A binder on this site must deal with a chemically mixed surface, where helices, strands and loops place charged, polar and aromatic groups side by side. Any polar group it covers gives up water and needs another partner. The target is NACHT, LRR and PYD domains-containing protein 14-like from Oreochromis aureus, possibly just one domain of it, and the binder is a nanobody. All structures and binding effects here are predictions, not laboratory measurements.

Target sequence: MRLLDVGYNKNLQDSGVKHLCGFLESPGCGLETLRLKDCGLSKISCDYLAAALKSNPSHLRDVDLWDNNLTYPDVKQLSDLQQSPDYRLETLGWG

Starting nanobody: QVQLQESGGGLVQAGGSLRLSCAASGSTISSYSMGWYRQAPGKEREFVATILRRGRTFYADSVKGRFTISRDNAKNTVYLQMNSLKPEDTAVYYCAVVLGFYKGRGAFAAYWGQGTQVTVSS

Numbering runs sequentially along each chain, without an antibody scheme. Each variant is compared with the working design, the best so far, and its changes are dropped unless said to be kept. The starting nanobody has no reliably modelled pose.

## Variant 1: R53I

The predicted grip of the R53I variant on the target loosens. A branched hydrocarbon replaces a long, positive hydrogen-bond donor in CDR2. Neither design settles into a dependable pose, so no contact explains the difference.

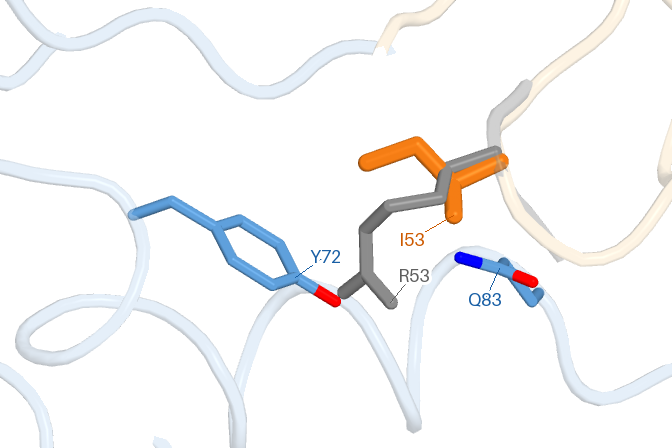
R53I near target Y72 and Q83, with the old binder laid onto the new pose; in close-ups the old side chain is gray, the new one orange and target residues blue. Only one of the repeated predictions is pictured each time, with dashes for its possible hydrogen bonds; the text counts only contacts that most of the models share.

## Variant 2: R54H

There is reason to expect that R54H makes binding weaker. The neighboring CDR2 arginine becomes a shorter, mostly neutral ring. The pose remains uncertain, and so does the cause.

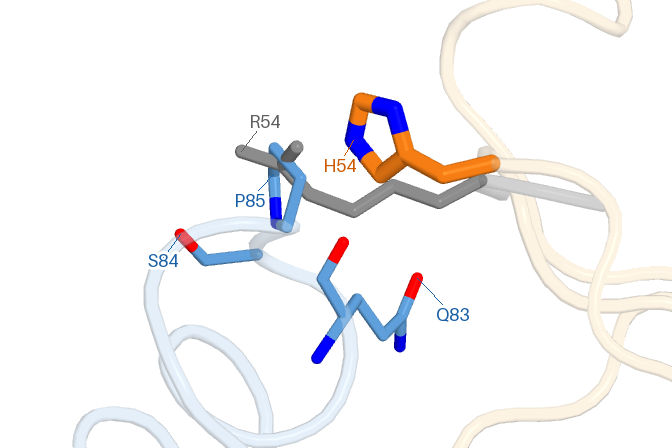
R54H near target Q83, S84 and P85, with the old binder laid onto the new pose.

## Variant 3: L52Q/F101W/Y102D

For L52Q/F101W/Y102D, the predicted change in binding is a large increase. A defined pose appears. In CDR2, Q52 rests against target E90 and hydrogen-bonds to target T91. In CDR3, the backbone of W101 pairs with those of target L92 and W94, much as strands pair in a sheet, while D102 packs and hydrogen-bonds against target W94. No single change can take the credit, and all three are kept.

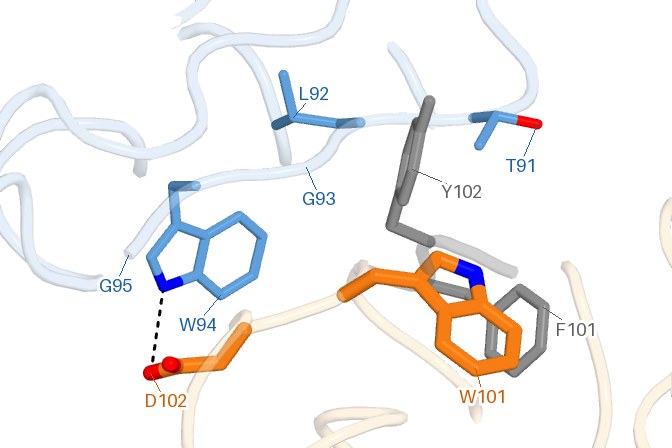
Y102D and F101W beside target T91 to G95, with the old binder laid onto the new pose.

## Variant 4: S33N/A110G

S33N/A110G, applied to the working design, yields a binder predicted to be tighter. In CDR1, S33 only grazes target E90, whereas the longer asparagine hydrogen-bonds to target Q82 and the backbone of target E90. Position 110 in CDR3 has no lasting contact either way. The amide offers a plausible explanation, though it is not tested alone. Both changes are kept.

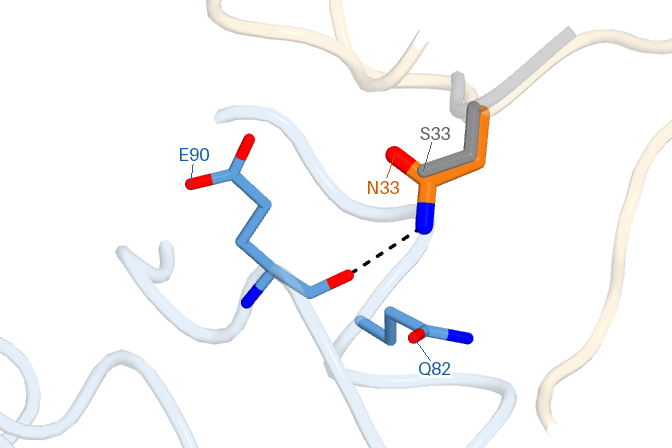
S33N with target Q82 and E90.

## Variant 5: K103Y

Assuming the binder acquires K103Y, the complex is expected to be less stable. K103 in CDR3 forms a salt bridge with target D67 and lies against target W66 and G95. Tyrosine keeps the backbone bond to target W94, packs on nearby residues and hydrogen-bonds to target D64, but loses the bridge. That ion pair seems to be worth more, even though the lysine sits near the like charge of target K37.

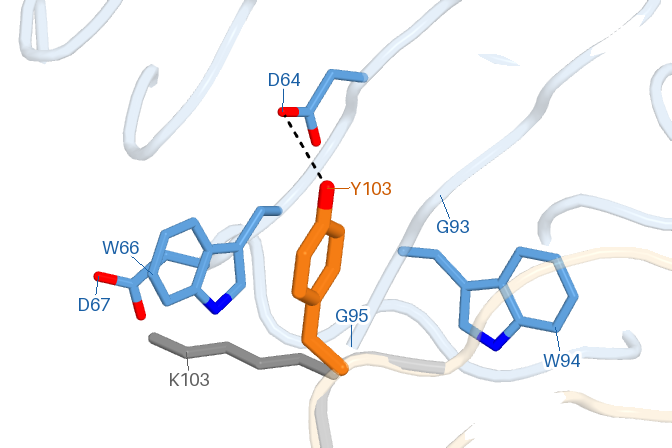
K103Y with target D64, W66, D67 and G93 to G95.

## Variant 6: W101F/D102Y

The modelled grip of the W101F/D102Y variant loosens. With the original CDR3 residues restored, F101 still pairs with the target backbone and also touches target T91. Y102 packs on target W94 and G95 but lacks the aspartate's hydrogen bond to W94. Losing that bond may matter, though the two changes cannot be separated.

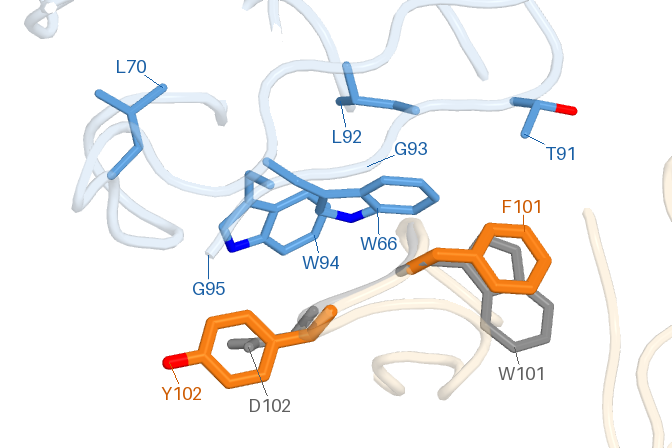
W101F/D102Y with target W66, L70 and T91 to G95.

## Variant 7: L99I/Y111R

There is reason to expect that L99I/Y111R makes binding much weaker. L99 in CDR3 packs on target Y72 while its backbone hydrogen-bonds to target S79 and Q82. Isoleucine touches target Y72 and Q83 but loses both bonds, perhaps because branching next to the main chain shifts the loop. Position 111 has no persistent contact in either form, yet its new charge could contribute indirectly.

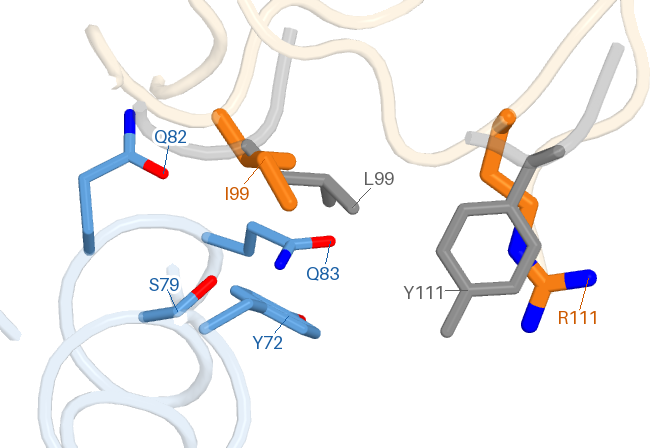
L99I/Y111R with target Y72, S79, Q82 and Q83.

## Variant 8: R56N/F108K

For R56N/F108K, the predicted change in binding is a large decrease, and the pose becomes unreliable. R56 in CDR2 only brushes target D62 and T91, whereas F108 in CDR3 packs against target Y72 and W94. Putting a charge among these aromatic rings is the likelier cause, although neither change is isolated.

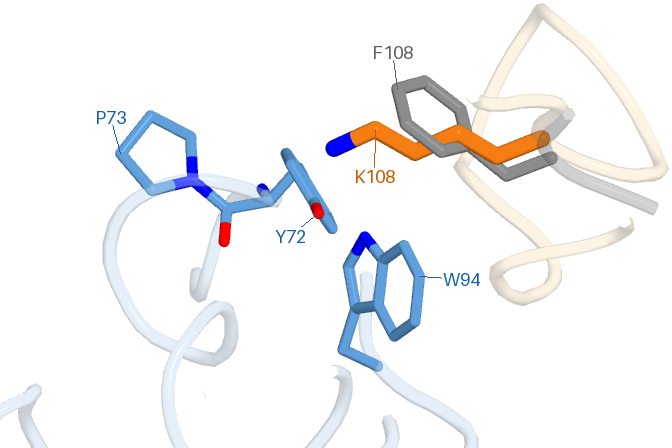
F108K near target Y72, P73 and W94, with the variant laid onto the earlier design's pose.

## Variant 9: R53H

R53H yields a binder predicted to be far looser. R53 packs on target E90 and hydrogen-bonds to the backbones of target Q82, S84, Y87 and L89. Histidine just reaches Q82 and L89 and makes none of these bonds. New bonds from the binder's N33, Q52 and V98 do not compensate. Arginine's reach and multiple donors appear to suit this cluster of backbone carbonyls.

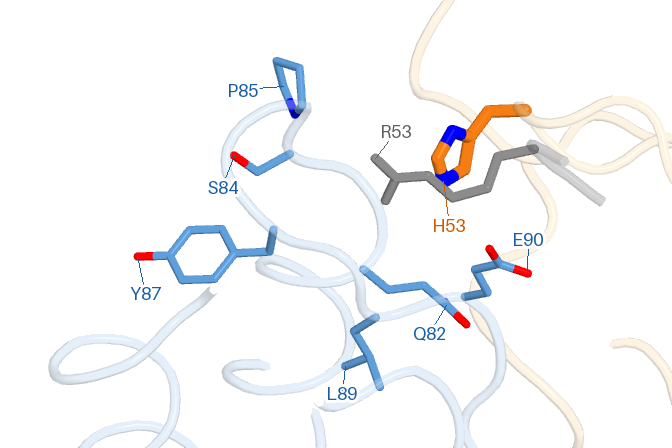
R53H with target Q82, S84, P85, Y87, L89 and E90.

## Variant 10: G100Y

Assuming the binder acquires G100Y, the modelled complex is much less stable. G100 in CDR3 lightly touches target Q82, L92 and W94, and tyrosine leaves no dependable pose. There may be no room for a ring here, or the loop may need a backbone shape that glycine allows.

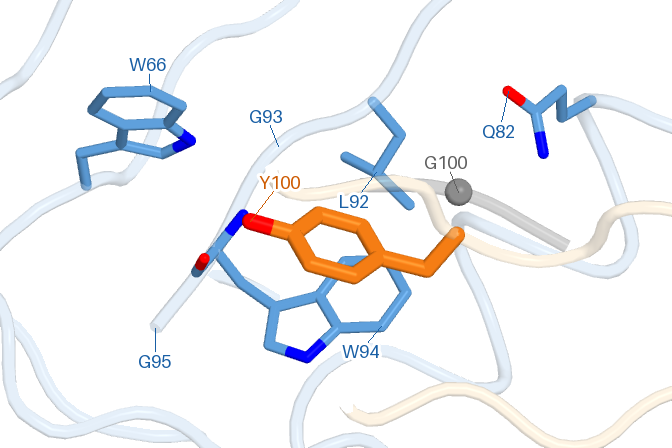
G100Y near target W66, Q82 and L92 to G95, with the variant laid onto the earlier design's pose.

## Variant 11: R53M

The predicted grip of the R53M variant loosens greatly. Methionine preserves the packing on target E90 but has no side-chain donor for the target's carbonyls. A long, flexible chain is apparently not enough without arginine's guanidinium tip.

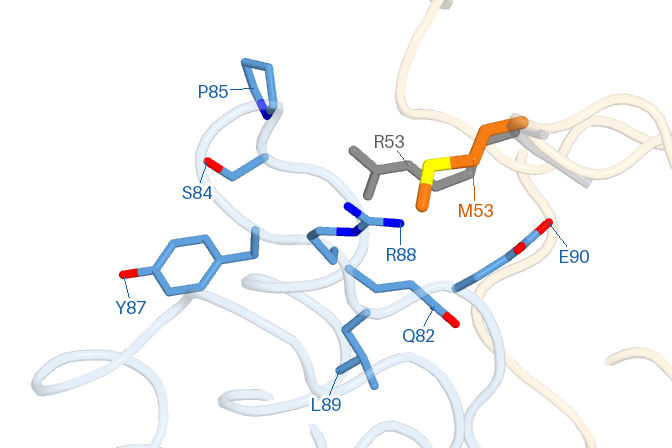
R53M with target Q82, S84, P85 and Y87 to E90.

## Variant 12: R54G

There is reason to expect that R54G makes binding stronger. R54 forms a salt bridge with target E90 and hydrogen bonds involving target R88 and E90, but presses against the positive target R61 and R88. Glycine hardly touches E90. The binder's Q52 now bonds to that residue's backbone, and its R56 takes over the salt bridge, though near target R61.

Relief of repulsion may help. Since histidine is predicted to weaken binding in the unsettled starting design, glycine's small size or flexibility may count too. The change is kept.

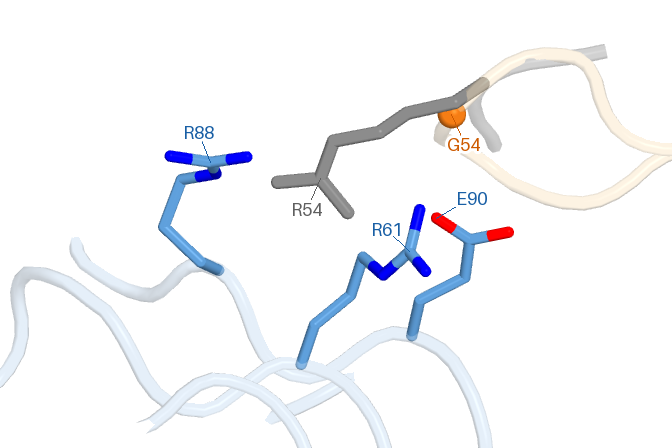
R54G with target R61, R88 and E90.

## Variant 13: Q52L

For Q52L, the predicted change in binding is essentially none. Leucine gives up the hydrogen bond to the backbone of target E90 and only skims target E90 and T91. Elsewhere, the binder's W101 gains packing on target T91 and its V97 loses contact with target Q83. The glutamine's bond seems dispensable in this setting, and Q52 stays.

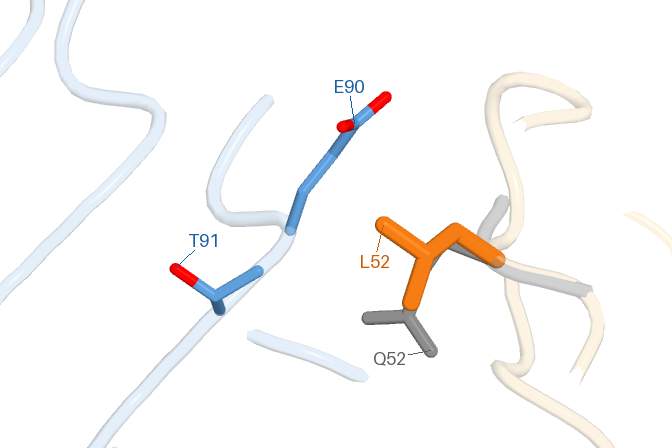
Q52L with target E90 and T91.

## Variant 14: S31I/Q52K/W101V

S31I/Q52K/W101V yields a binder expected to be far looser, with no trustworthy pose. S31 in CDR1 bonds to the backbone of target Q83 and packs on target P85, and isoleucine lacks its hydroxyl. Lysine adds charge beside the binder's R53, while valine removes the aromatic ring from a residue that pairs with the target strand. Any of the three could be responsible.

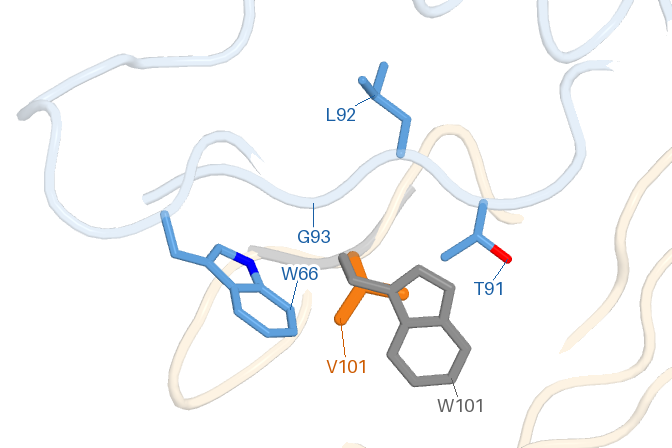
W101V with target W66 and T91 to G93.

## Variant 15: A109G

Assuming the binder acquires A109G, the complex is predicted to be more stable. Neither residue at this CDR3 position holds a contact with the target. Elsewhere, the binder's R56 loses both its closeness to target R61 and a salt bridge with target D62. These contacts do not clearly explain the gain, which may come from extra freedom in the loop. The change is kept.

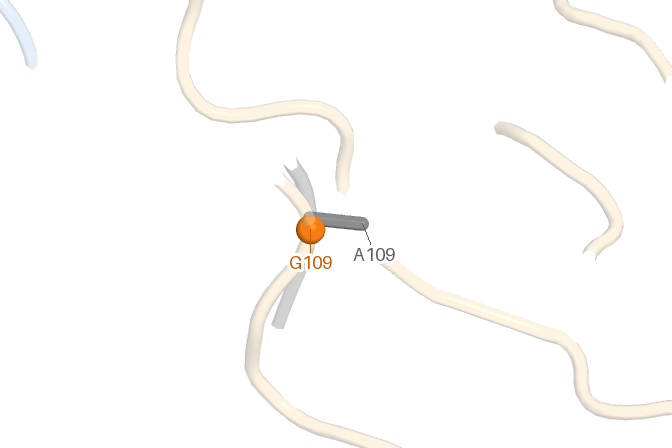
A109G, with no target residue close enough to be drawn.

## Variant 16: G54R

The computed grip of the G54R variant loosens. The restored arginine makes a salt bridge with target E90, but again approaches target R61, and the binder's Q52 loses its bond to the E90 backbone. As in variant 12, the bridge does not seem to repay the cost of a large cation here.

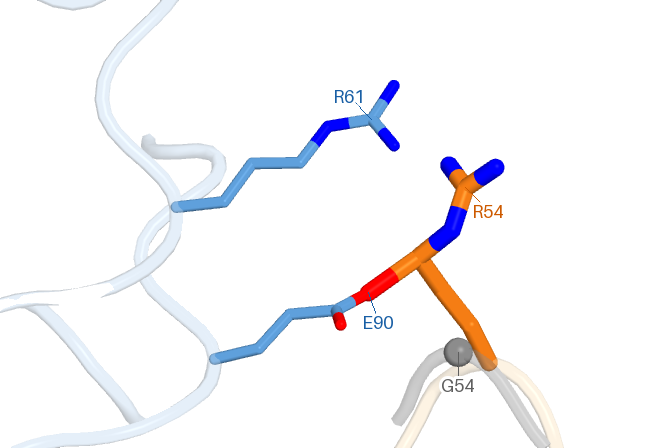
G54R with target R61 and E90.

## Variant 17: Y32S/V97L/L99I

There is reason to expect that Y32S/V97L/L99I makes binding much weaker. Y32 in CDR1 and V97 in CDR3 both pack on target Q83, and neither replacement does. I99 again lacks the backbone bonds to target S79 and Q82. The binder's S31 also loses its bond to target Q83, and CDR2 contacts rearrange. The repeated loss casts suspicion on L99I without isolating it.

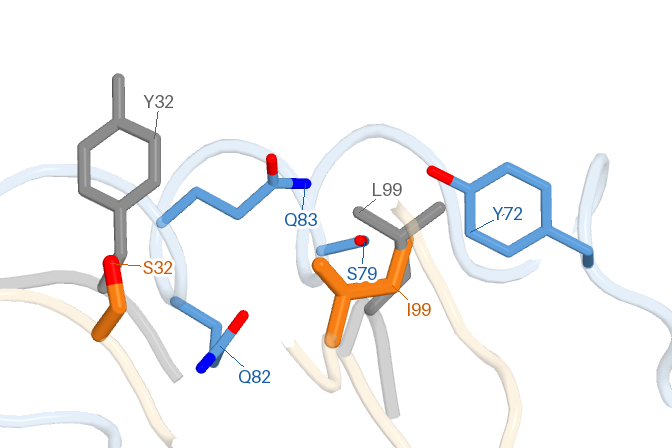
L99I and Y32S with target Y72, S79, Q82 and Q83.

## Variant 18: V98H

For V98H, the predicted change in binding is a large decrease. V98 in CDR3 makes only slight contact with target Q83, yet histidine leaves the pose undefined. So small a contact explains little; the larger, polar ring may disturb the loop that presents L99.

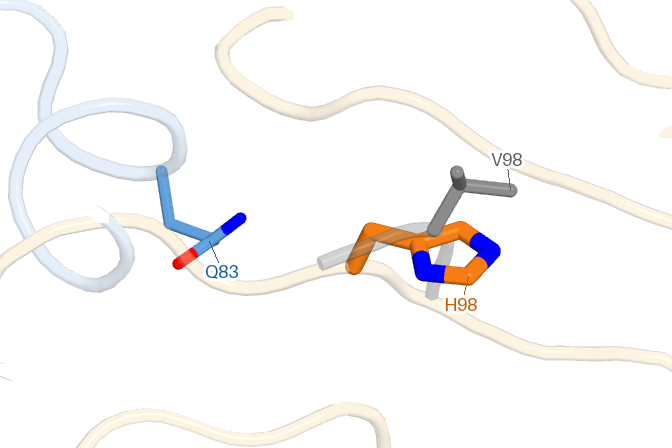
V98H near target Q83, with the variant laid onto the earlier design's pose.

## Variant 19: R53L

R53L yields a binder predicted to be far looser, without a settled pose. Leucine's side chain cannot replace the hydrogen bonds to target Q82, S84, Y87 and L89. Together with the isoleucine, histidine and methionine results, this suggests the position needs both reach and donors.

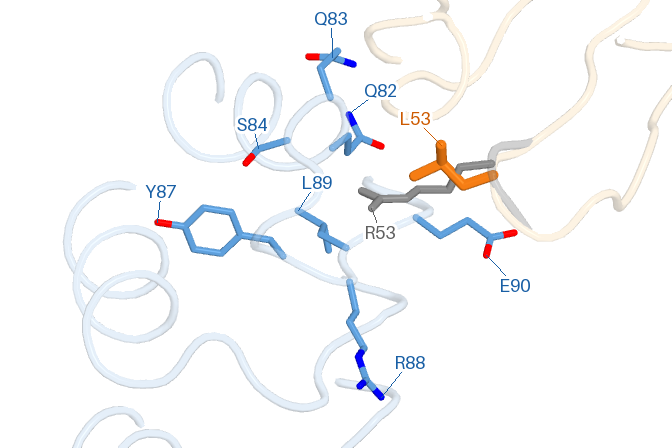
R53L near target Q82 to S84 and Y87 to E90, with the variant laid onto the earlier design's pose.

## What the target asks of a binder

The best design is variant 15, which carries S33N/L52Q/R54G/F101W/Y102D/A109G/A110G. It has a confidently modelled interface and is predicted to bind far better than the start.

Final nanobody: QVQLQESGGGLVQAGGSLRLSCAASGSTISSYNMGWYRQAPGKEREFVATIQRGGRTFYADSVKGRFTISRDNAKNTVYLQMNSLKPEDTAVYYCAVVLGWDKGRGAFGGYWGQGTQVTVSS

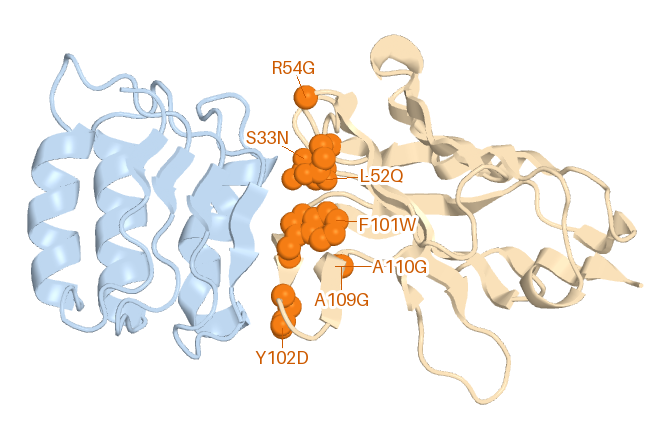
The final complex, with the target pale blue, the binder pale orange and side chains that differ from the start as orange spheres.

The predictions favor a binder that satisfies the target's exposed backbone. The clearest requirement is arginine at binder position 53, bonding to the main chain of target Q82, S84, Y87 and L89. In CDR3, the backbones of W101 and K103 pair with the target strand at L92 and W94, and K103 adds a salt bridge to target D67.

Evidence from combined changes favors the W101/D102 pair, leucine at 99 against target Y72, and an aromatic ring at 108 against target Y72 and W94. It also supports small polar side chains at 31 and 33, with the binder's Y32 and V97 against target Q83. Position 52 accepts glutamine or leucine.

The models prefer glycine at binder positions 54, 100 and 109, and possibly 110, and valine over histidine at 98. They argue against replacing R53, trading the K103 charge for a ring, adding bulk at 100, or placing arginine at 54 beside the target's own arginines.